# Substitutions in a nanobody against a bacterial nucleotidyl transferase domain

The target is a bacterial polymerase nucleotidyl transferase domain-containing protein.

Target sequence: MRREQVMTVLGSYFEEIRRRFGVVSLRLFGSVARDEAVSASDIDILVDFGGPAGFSQYMDLLFFLEGLLGGSVDLVTVRGLRDELREDIQREAIRVA

Starting nanobody, numbered sequentially: QVQLQESGGGLVQPGGSLRLSCAASGFTFDDIDMYWVRQAPEKGLEWVSTIMDETGIPYYKDSVKGRFTVSRDNAKNTLYLQMNSLKPEDAAQYYCAKMERRGGGYSPRTRSRGQGTQVTVSS

Backbone model:
């Protein structure tokens, strides 16, 4: 999927995602956010739960997003970003809502 | 090359039990978190259970807690799923897969799963 398509789909479902999974924000990053994705590219999504997330909460959101977007999703939590990657990802990330 | 082979599916009555196995090769099994997913006809993949590499700590989807038990035998490179008190809603093709960590999250690699094993629950 192209950047515009991903942003439109995620934006359309954001209120459901927020209510069902306790999501504070979603951001798109990586090759899709740079509009450089090829068909085999993972969709890189940064999620903020506003605090620690339970394992089931994380896994349920991950599989929901894969079903919604029809592709492989790499779901990364803000809390779990490694320090050496944080600055680069935050610079390129595009907020969905 | 990563290879995963599921087995142990079959037909059972509601309330019955099955034990699924997943034989793994082509990677260092001991160092990898493993998980089970399932897919019913015309539905997406649904996460079922995960078991961690070092600790052996299991995690379960809420709907299967208390009925399913995931385990691993690292000497045999084998992952198991014991399924008790089966319900019609558990009927699906079951797959095992290896899980990779990325940053503070998890990256399931459903593309690196086997052919699956069918679980059918009917009266």
């Amino acid at each position: 999927m192209r950047r515009e398509q991903v942003m439109t789909v995620l934006g359309s479902y954001f209120e459901e995602i927020r209510r069902r999974f306790g999501v504070v924000s979603l951001r798109l990053f990586g090759s899709v956010a740079r509009d450089e994705a090829v068909s085999a590219s993972d969709i890189d999504i940064l999620v903020d739960f506003g605090g620690p997330a339970g394992f089931s909460q994380y896994m349920d959101l991950l599989f929901f997003l894969e079903g919604l977007l029809g592709g492989s999703v790499d779901l990364v939590t803000v809390r779990g970003l490694r320090d050496e990657l944080r600055e680069d990802i935050q610079r390129e990330a595009i907020r969905v809502a | 090359q990563v290879q995963l082979q599921e087995s142990g599916g079959g037909l059972v009555q509601p309330g019955g039990s099955l034990r699924l196995s997943c034989a793994a090769s082509g990677f260092t099994f001991d160092d990898i978190d493993m998980y089970w997913v399932r897919q019913a006809p015309e539905k997406g993949l649904e996460w079922v259970s995960t078991i961690m590499d070092e600790t052996g700590i299991p995690y379960y989807k809420d709907s299967v807690k208390g009925r399913f038990t995931v385990s691993r035998d690292n000497a045999k490179n084998t992952l198991y799923l014991q399924m008790n008190s089966l319900k019609p809603e558990d009927a699906a093709q079951y797959y095992c897969a290896k899980m990779e960590r990325r940053g503070g999250g998890y990256s399931p690699r459903t593309r690196s799963r086997g052919q699956g094993t069918q679980v059918t629950v009917s009266s």

Every structure and effect described here rests on computational prediction of the interface, not on measurement.

## Pro108 to Leu and Arg111 to His

Both substitutions lie in CDR3 of the starting nanobody, which has no reliable placement on the target. Their computed effect is neutral, so the starting design remains the template, the best design so far. Leu108 meets target Phe63 and Glu66, while His111 finds no steady partner.

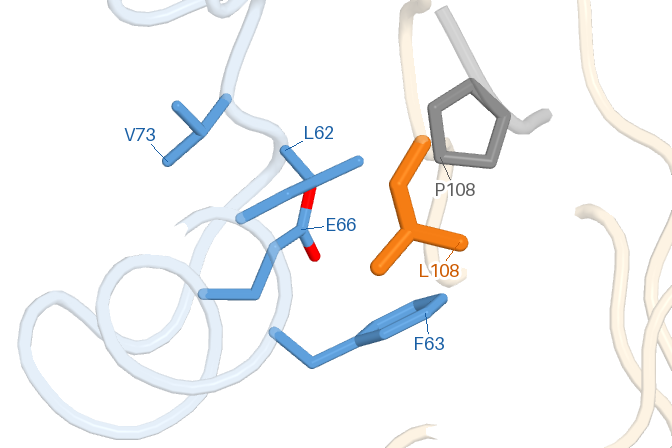
Pro108 to Leu near target Phe63 and Glu66, with the old side chain gray, the new orange and target residues blue. Throughout, dashed lines are the polar contacts of just the one model drawn; the description keeps to bonds found in a majority of the models.

## Gly103 to Tyr

Gly103, also in CDR3, has no assignable contacts. The variant is expected to be a stronger binder and becomes the template. Tyr103 lies against target Phe29, Val76, Leu85 and Ile89, and its ring probably anchors the loop in this hydrophobic patch.

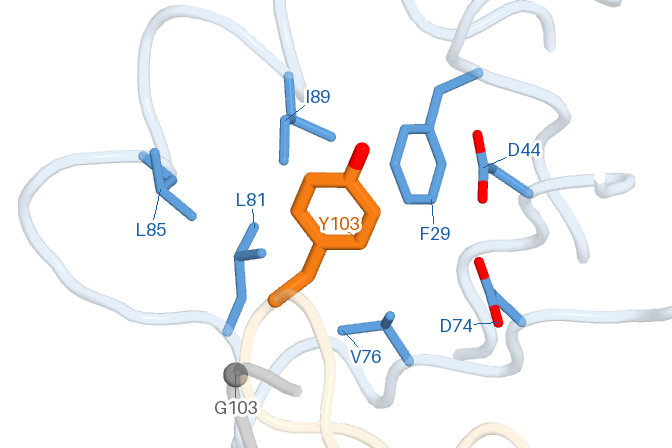
Gly103 to Tyr among target Phe29, Val76, Leu85 and Ile89.

## Thr50 to Met and Tyr103 to Leu

Thr50 in CDR2 touches target Phe55, and Tyr103 occupies the hydrophobic patch. Predicted binding is essentially unchanged, and the template stays. Met50 retains Phe55, whereas Leu103 reaches only Phe29 and Val76. A new hydrogen bond from binder Trp47 to target Asp60 may offset the lost packing.

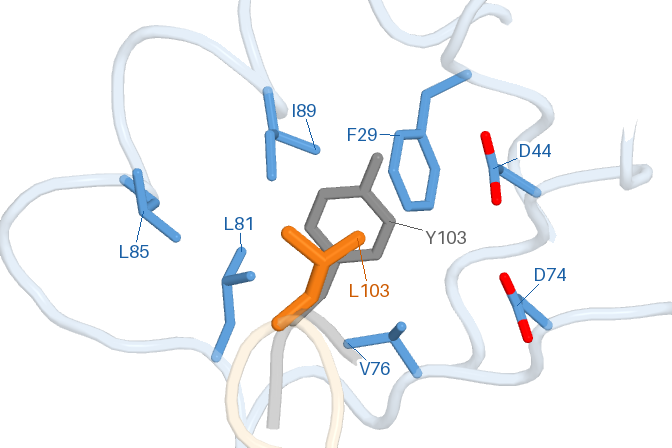
Tyr103 to Leu beside target Phe29 and Val76.

## Arg111 to Thr

Arg111 has no lasting target contact. Its substitution is computed to be neutral and is not kept. Thr111 is equally unengaged, which may explain the indifference, although Tyr103 loses target Leu85.

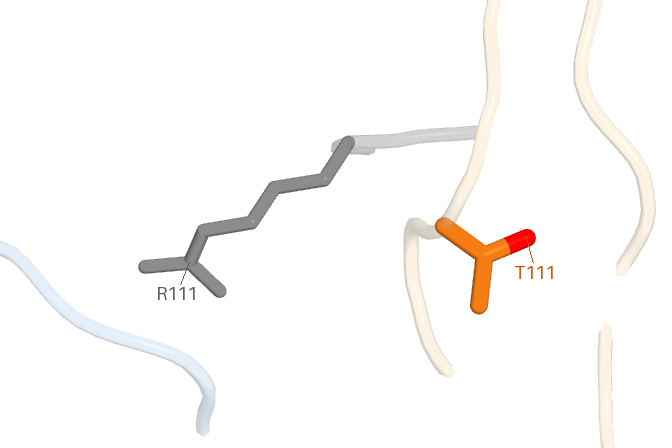
Arg111 to Thr, with the old binder overlaid on the new pose and no target residue nearby.

## Gly105 to Phe and Arg111 to Glu

Gly105 in CDR3 grazes target Tyr58, Leu75 and Val76, while Arg111 is free. The pair is computed to be unfavorable and is dropped. The nanobody can no longer be placed reliably, perhaps because a phenyl ring cannot fit where glycine sat.

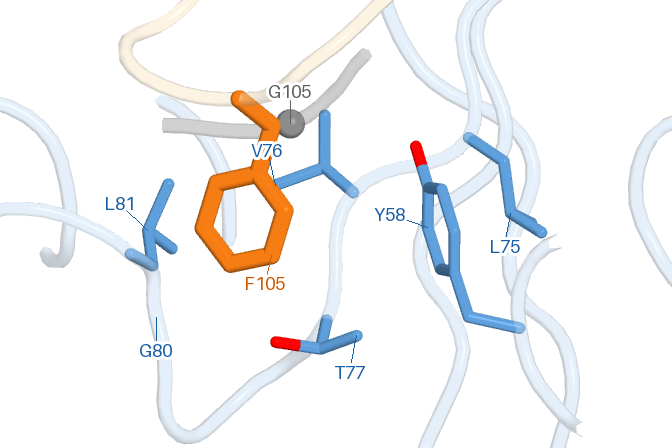
Gly105 to Phe near target Tyr58, Leu75 and Val76.

## Ile32 to Tyr and Pro108 to Ala

Ile32 in CDR1 lacks a steady partner; Pro108 rests on target Leu62, Phe63 and Glu66. This variant is computed to be favorable and becomes the template. Tyr32 stays unengaged, while backbone hydrogen bonds now join Ala108 to target Val73 and Tyr103 to target Arg82. Alanine supplies the amide hydrogen that proline lacks, a plausible cause, though neither substitution is tested alone.

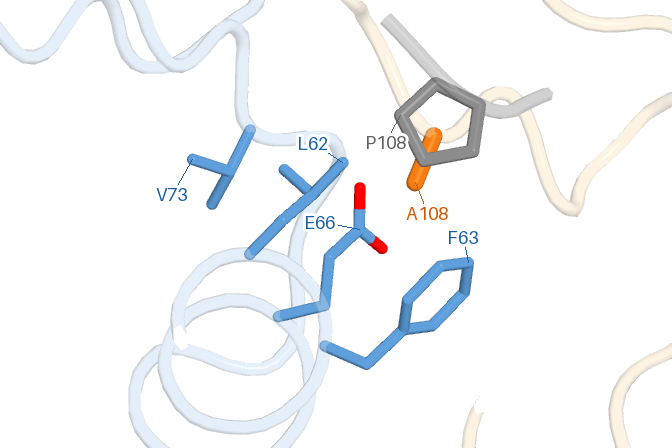
Pro108 to Ala beside target Leu62, Phe63 and Val73.

## Arg109 to Asn and Arg111 to Glu

In CDR3, Arg109 brushes target Ser72, and Arg111 now hydrogen-bonds to the backbone of target Ala40. Expected binding is about the same, so the template stands. Asn109 also brushes Ser72, and Glu111 gives up the Ala40 bond, which appears dispensable.

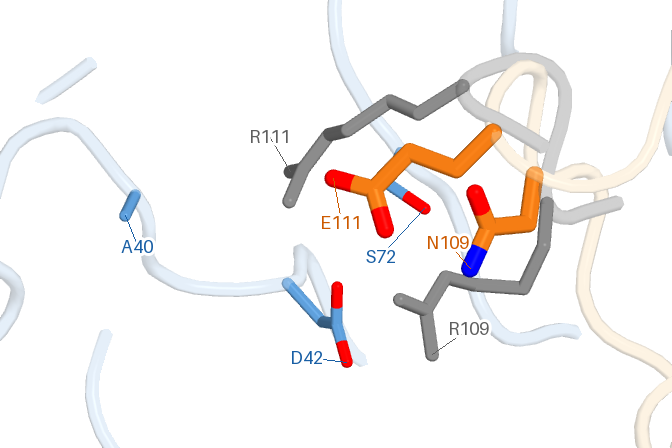
Arg109 to Asn and Arg111 to Glu near target Ala40, Asp42 and Ser72.

## Tyr106 to Phe and Arg109 to Glu

Tyr106 in CDR3 lies against target Phe55 and Tyr58 and forms backbone hydrogen bonds with Tyr58 and Leu75; Arg109 skims target Ser72. A weaker binder is expected, and the variant is discarded. Phe106 keeps the packing but loses the Leu75 bond, and Glu109 disengages. Either the missing hydroxyl or the charge reversal against an acidic surface could be responsible.

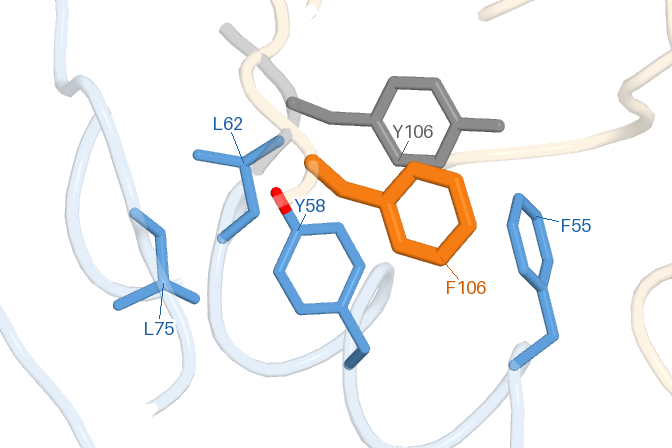
Tyr106 to Phe among target Phe55, Tyr58 and Leu75.

## Arg109 to Asn and Thr110 to Ser

Arg109 lightly touches target Ser72, and its neighbor Thr110 grazes target Phe63 and Glu66. The pair is computed to be favorable and enters the template. Asn109 settles against Ser72, and Ser110 makes a backbone hydrogen bond to Glu66. That glutamate also gains packing from binder Leu45 and a salt bridge with binder Arg113, while Tyr106 reaches target Met59. The smaller residues may let the loop seat more closely.

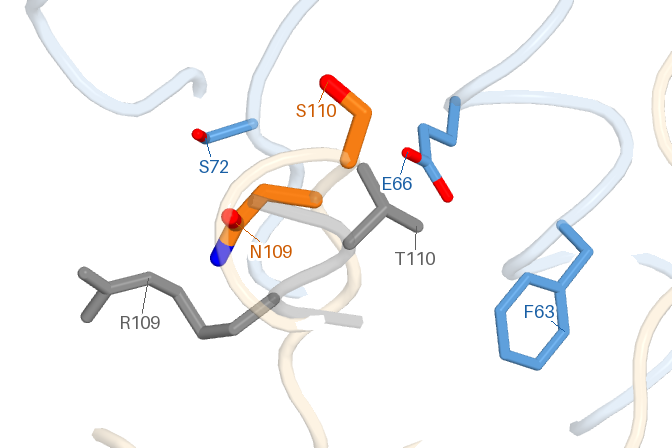
Arg109 to Asn and Thr110 to Ser near target Phe63, Glu66 and Ser72.

## Gly104 to Leu and Ala108 to Val

Gly104 in CDR3 skims target Val76, Gly80 and Arg82. Ala108 contacts target Leu62, Phe63 and Glu66 and bonds to Val73. The variant is expected to be a much weaker binder and is rejected. Leu104 reaches target Phe29 and Val76, but the backbone bonds to Val73 and Arg82 disappear, suggesting that added bulk displaces the loop.

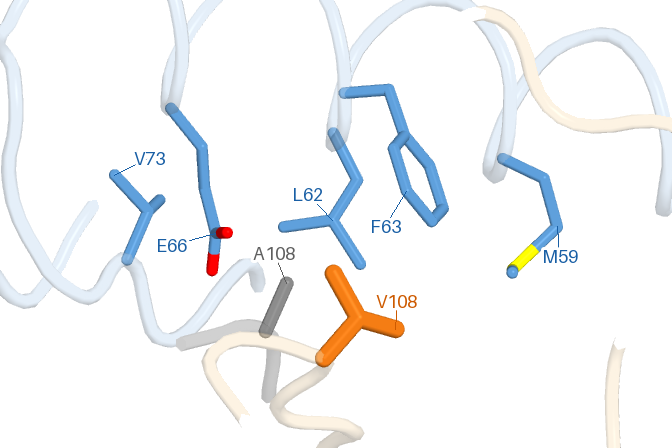
Ala108 to Val beside target Leu62, Phe63 and Val73.

## Tyr103 to Asn and Arg111 to Asp

Tyr103 contacts target Phe29, Leu85 and Ile89 and bonds to Arg82; Arg111 grazes target Ala40 and Ser72. The computed effect is strongly unfavorable, leaving the template unchanged. Asn103 makes only glancing contacts, and Asp111 none that persist. A small polar amide probably cannot replace a ring in the hydrophobic patch, though the added negative charge may contribute.

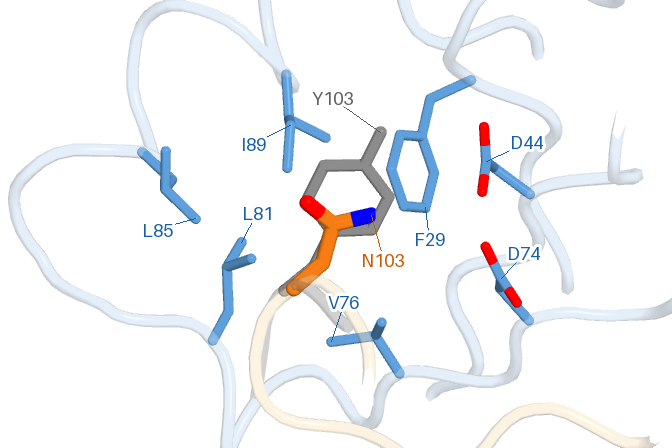
Tyr103 to Asn among target Phe29, Leu85 and Ile89.

## Met52 to Gln and Gly104 to Trp

Met52 in CDR2 rests on target Phe55, and Gly104 sits lightly by target Val76, Gly80 and Arg82. Much weaker binding is predicted, and neither substitution is kept. Gln52 leaves Phe55, Trp104 enters the patch around target Phe29, and the pose shifts, taking binder Tyr35 and Trp47 off target Phe63. The indole's contacts seem to come at the expense of the wider interface.

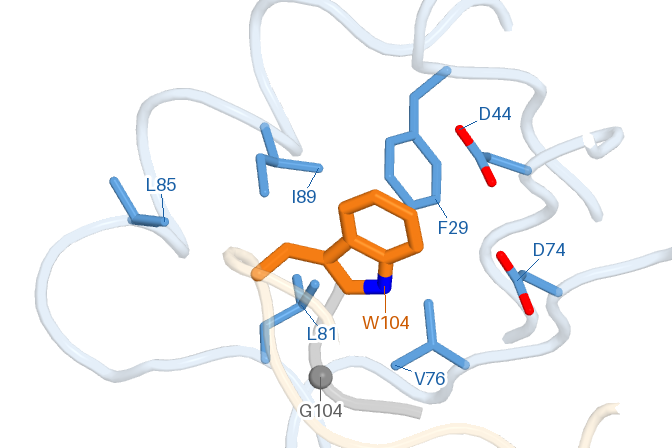
Gly104 to Trp near target Phe29, Val76 and Ile89, with the old binder overlaid on the new pose.

## Gly104 to Asn and Tyr106 to Met

Gly104 borders target Gly80 and Arg82, while Tyr106 contacts target Phe55, Tyr58, Met59 and Leu75. The pair is computed to be highly unfavorable and is dropped. Asn104 makes only faint contacts, Met106 loses Met59 and the Leu75 bond, and Tyr103 loses its Arg82 bond. Either substitution could distort the loop.

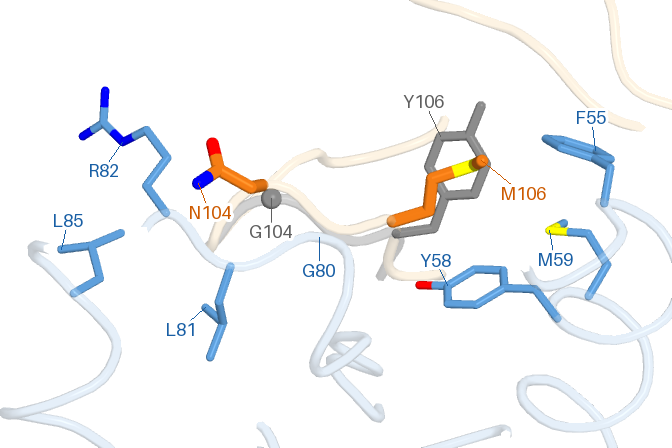
Gly104 to Asn and Tyr106 to Met near target Phe55, Tyr58 and Arg82.

## Tyr106 to Met

Here Tyr106, set against target Phe55, Tyr58 and Met59, changes alone. The variant is expected to be a far weaker binder, so tyrosine stays. Met106 preserves the backbone bonds but loses Met59, and Ala108 loses its bond to target Val73. New salt bridges to target Asp42 and Asp44 do not compensate. The rigid ring likely braces the loop as flexible methionine cannot.

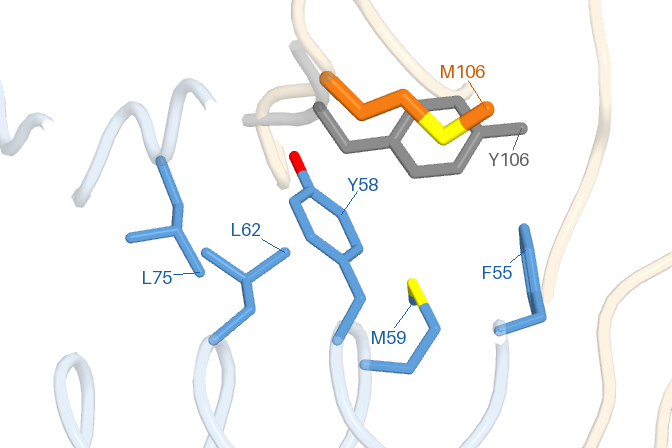
Tyr106 to Met among target Phe55, Tyr58 and Met59.

## Arg102 to Lys and Ala108 to Arg

Arg102 in CDR3 forms salt bridges with target Asp42 and Asp74; Ala108 touches target Leu62, Phe63, Glu66 and Val73. The variant is computed to be very unfavorable and is set aside. Lys102 adds a bridge to target Asp44 and Arg108 one to Glu66, but the Leu62 packing and Val73 bond vanish. Arginine is probably too large here.

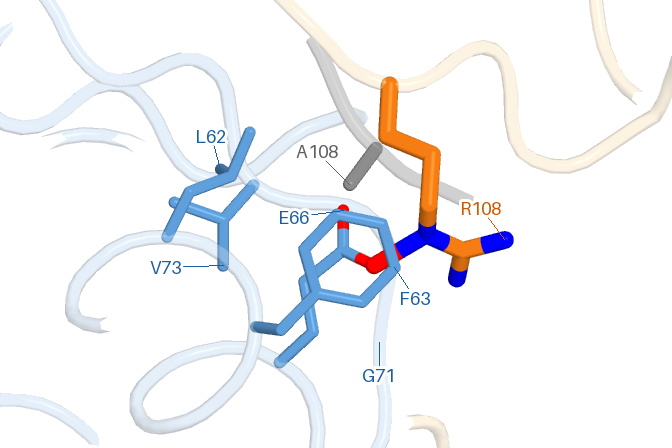
Ala108 to Arg beside target Leu62, Glu66 and Val73.

## Arg102 to Lys and Tyr106 to Met

Arg102 pairs with target Asp42 and Asp74, and Tyr106 lies on target Phe55, Tyr58 and Met59. A much weaker binder is expected, and the template holds. Lys102 keeps both bridges, while Met106 loses Met59 and the bond to target Leu75. The methionine, very costly alone, is the likelier cause.

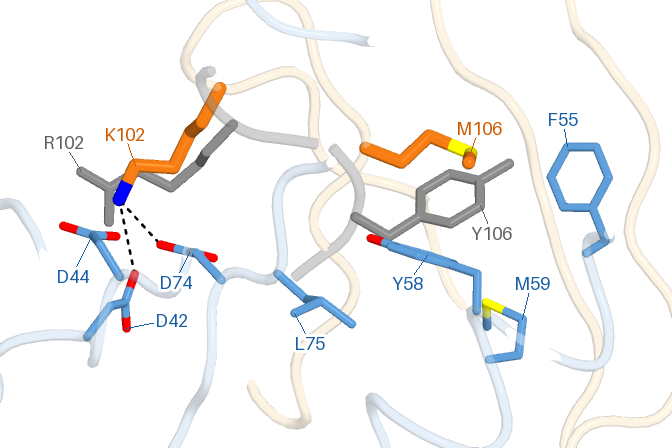
Arg102 to Lys and Tyr106 to Met near target Asp42, Tyr58, Met59 and Asp74.

## Tyr103 to Leu and Gly105 to Arg

Tyr103 fills the patch at target Phe29, and Gly105 skims target Tyr58, Leu75 and Val76. The computed effect is sharply unfavorable, and both are discarded. Leu103 reaches only Phe29 and Val76, Arg105 merely brushes target Gly80, and Tyr106 loses its Leu75 bond. Since Leu103 is tolerated in an earlier pairing, crowding at position 105 is the suspected cause.

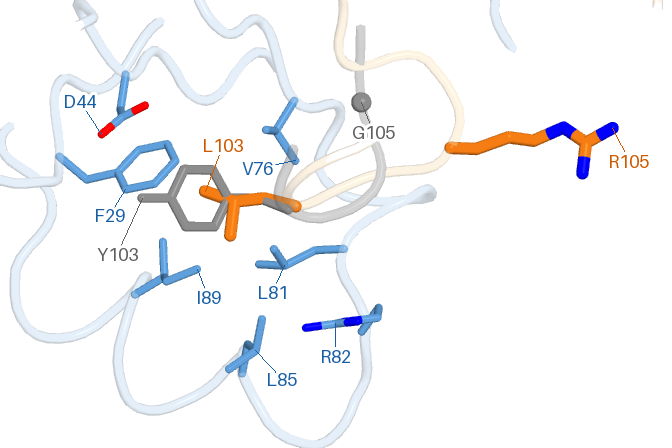
Tyr103 to Leu and Gly105 to Arg near target Phe29, Val76 and Arg82.

## Gly104 to Asp and Ala108 to His

Gly104 grazes target Arg82, and Ala108 sits against target Leu62 while bonding to Val73. This variant is expected to bind far more weakly and is not retained. Asp104 leans on Arg82 and His108 makes a backbone hydrogen bond to target Ser72, but the backbone bonds to Arg82 and Val73 are lost, again suggesting crowding.

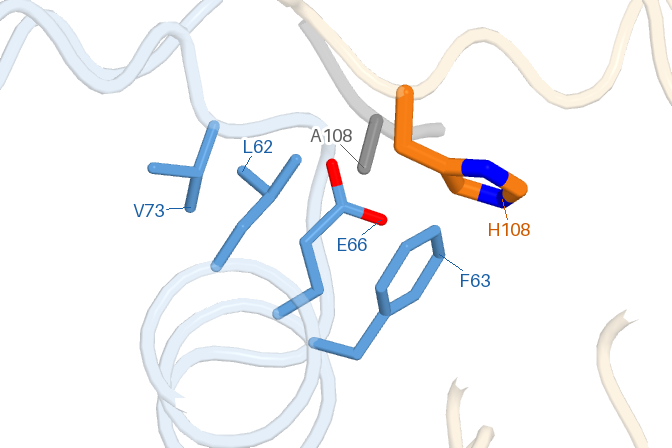
Ala108 to His beside target Leu62, Phe63 and Val73.

## Met99 to Leu and Arg102 to Lys

Met99 in CDR3 touches target Met59, and Arg102 bridges target Asp42 and Asp74. The pair is computed to be favorable and is adopted. Leu99 and Lys102 keep the same partners, so the contacts do not explain the gain.

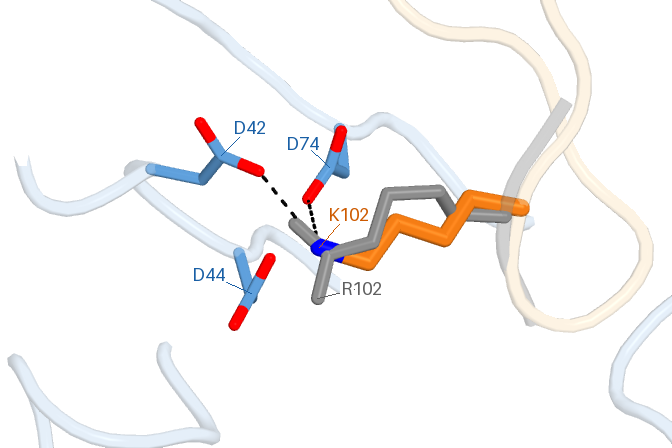
Arg102 to Lys near target Asp42, Asp44 and Asp74.

## What the predictions favor

This last variant is the best overall and is expected to be a far stronger binder than the start. It carries Tyr32, Leu99, Lys102, Tyr103, Ala108, Asn109 and Ser110.

Final sequence: QVQLQESGGGLVQPGGSLRLSCAASGFTFDDYDMYWVRQAPEKGLEWVSTIMDETGIPYYKDSVKGRFTVSRDNAKNTLYLQMNSLKPEDAAQYYCAKLERKYGGYSANSRSRGQGTQVTVSS

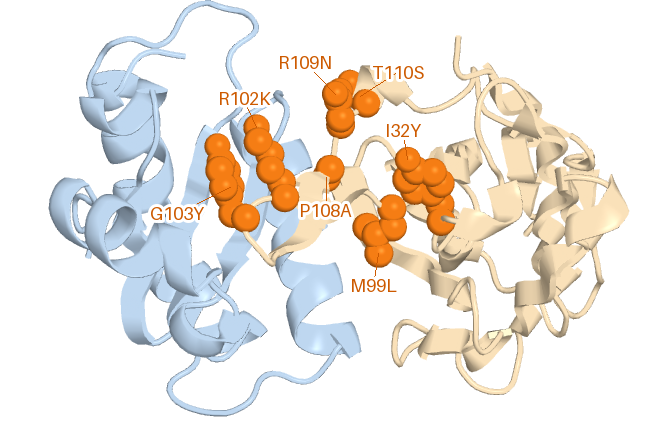
The final complex, with the target pale blue, the binder pale orange and substituted side chains as orange spheres.

The predictions favor a CDR3 that pairs its backbone with target Val73, Leu75 and Arg82 and sets two aromatic anchors: Tyr103 against target Phe29, Val76 and Leu85, and Tyr106 against target Phe55, Tyr58 and Met59. A positive residue at binder position 102 suits target Asp42 and Asp74, and compact polar residues at 109 and 110 suit target Ser72 and Glu66. Binder Tyr35, Val37, Leu45, Trp47, Met52, Tyr59 and Leu99 supply hydrophobic cover for the target helix bearing Phe55, Met59 and Phe63, while binder position 111 appears permissive.

The modelled loop does best with glycine at 104 and 105 and alanine at 108. The predictions argue against enlarging these residues, replacing Tyr106 or putting a small polar residue at 103, and extra side-chain contacts do not make up for disturbed backbone pairing in these variants.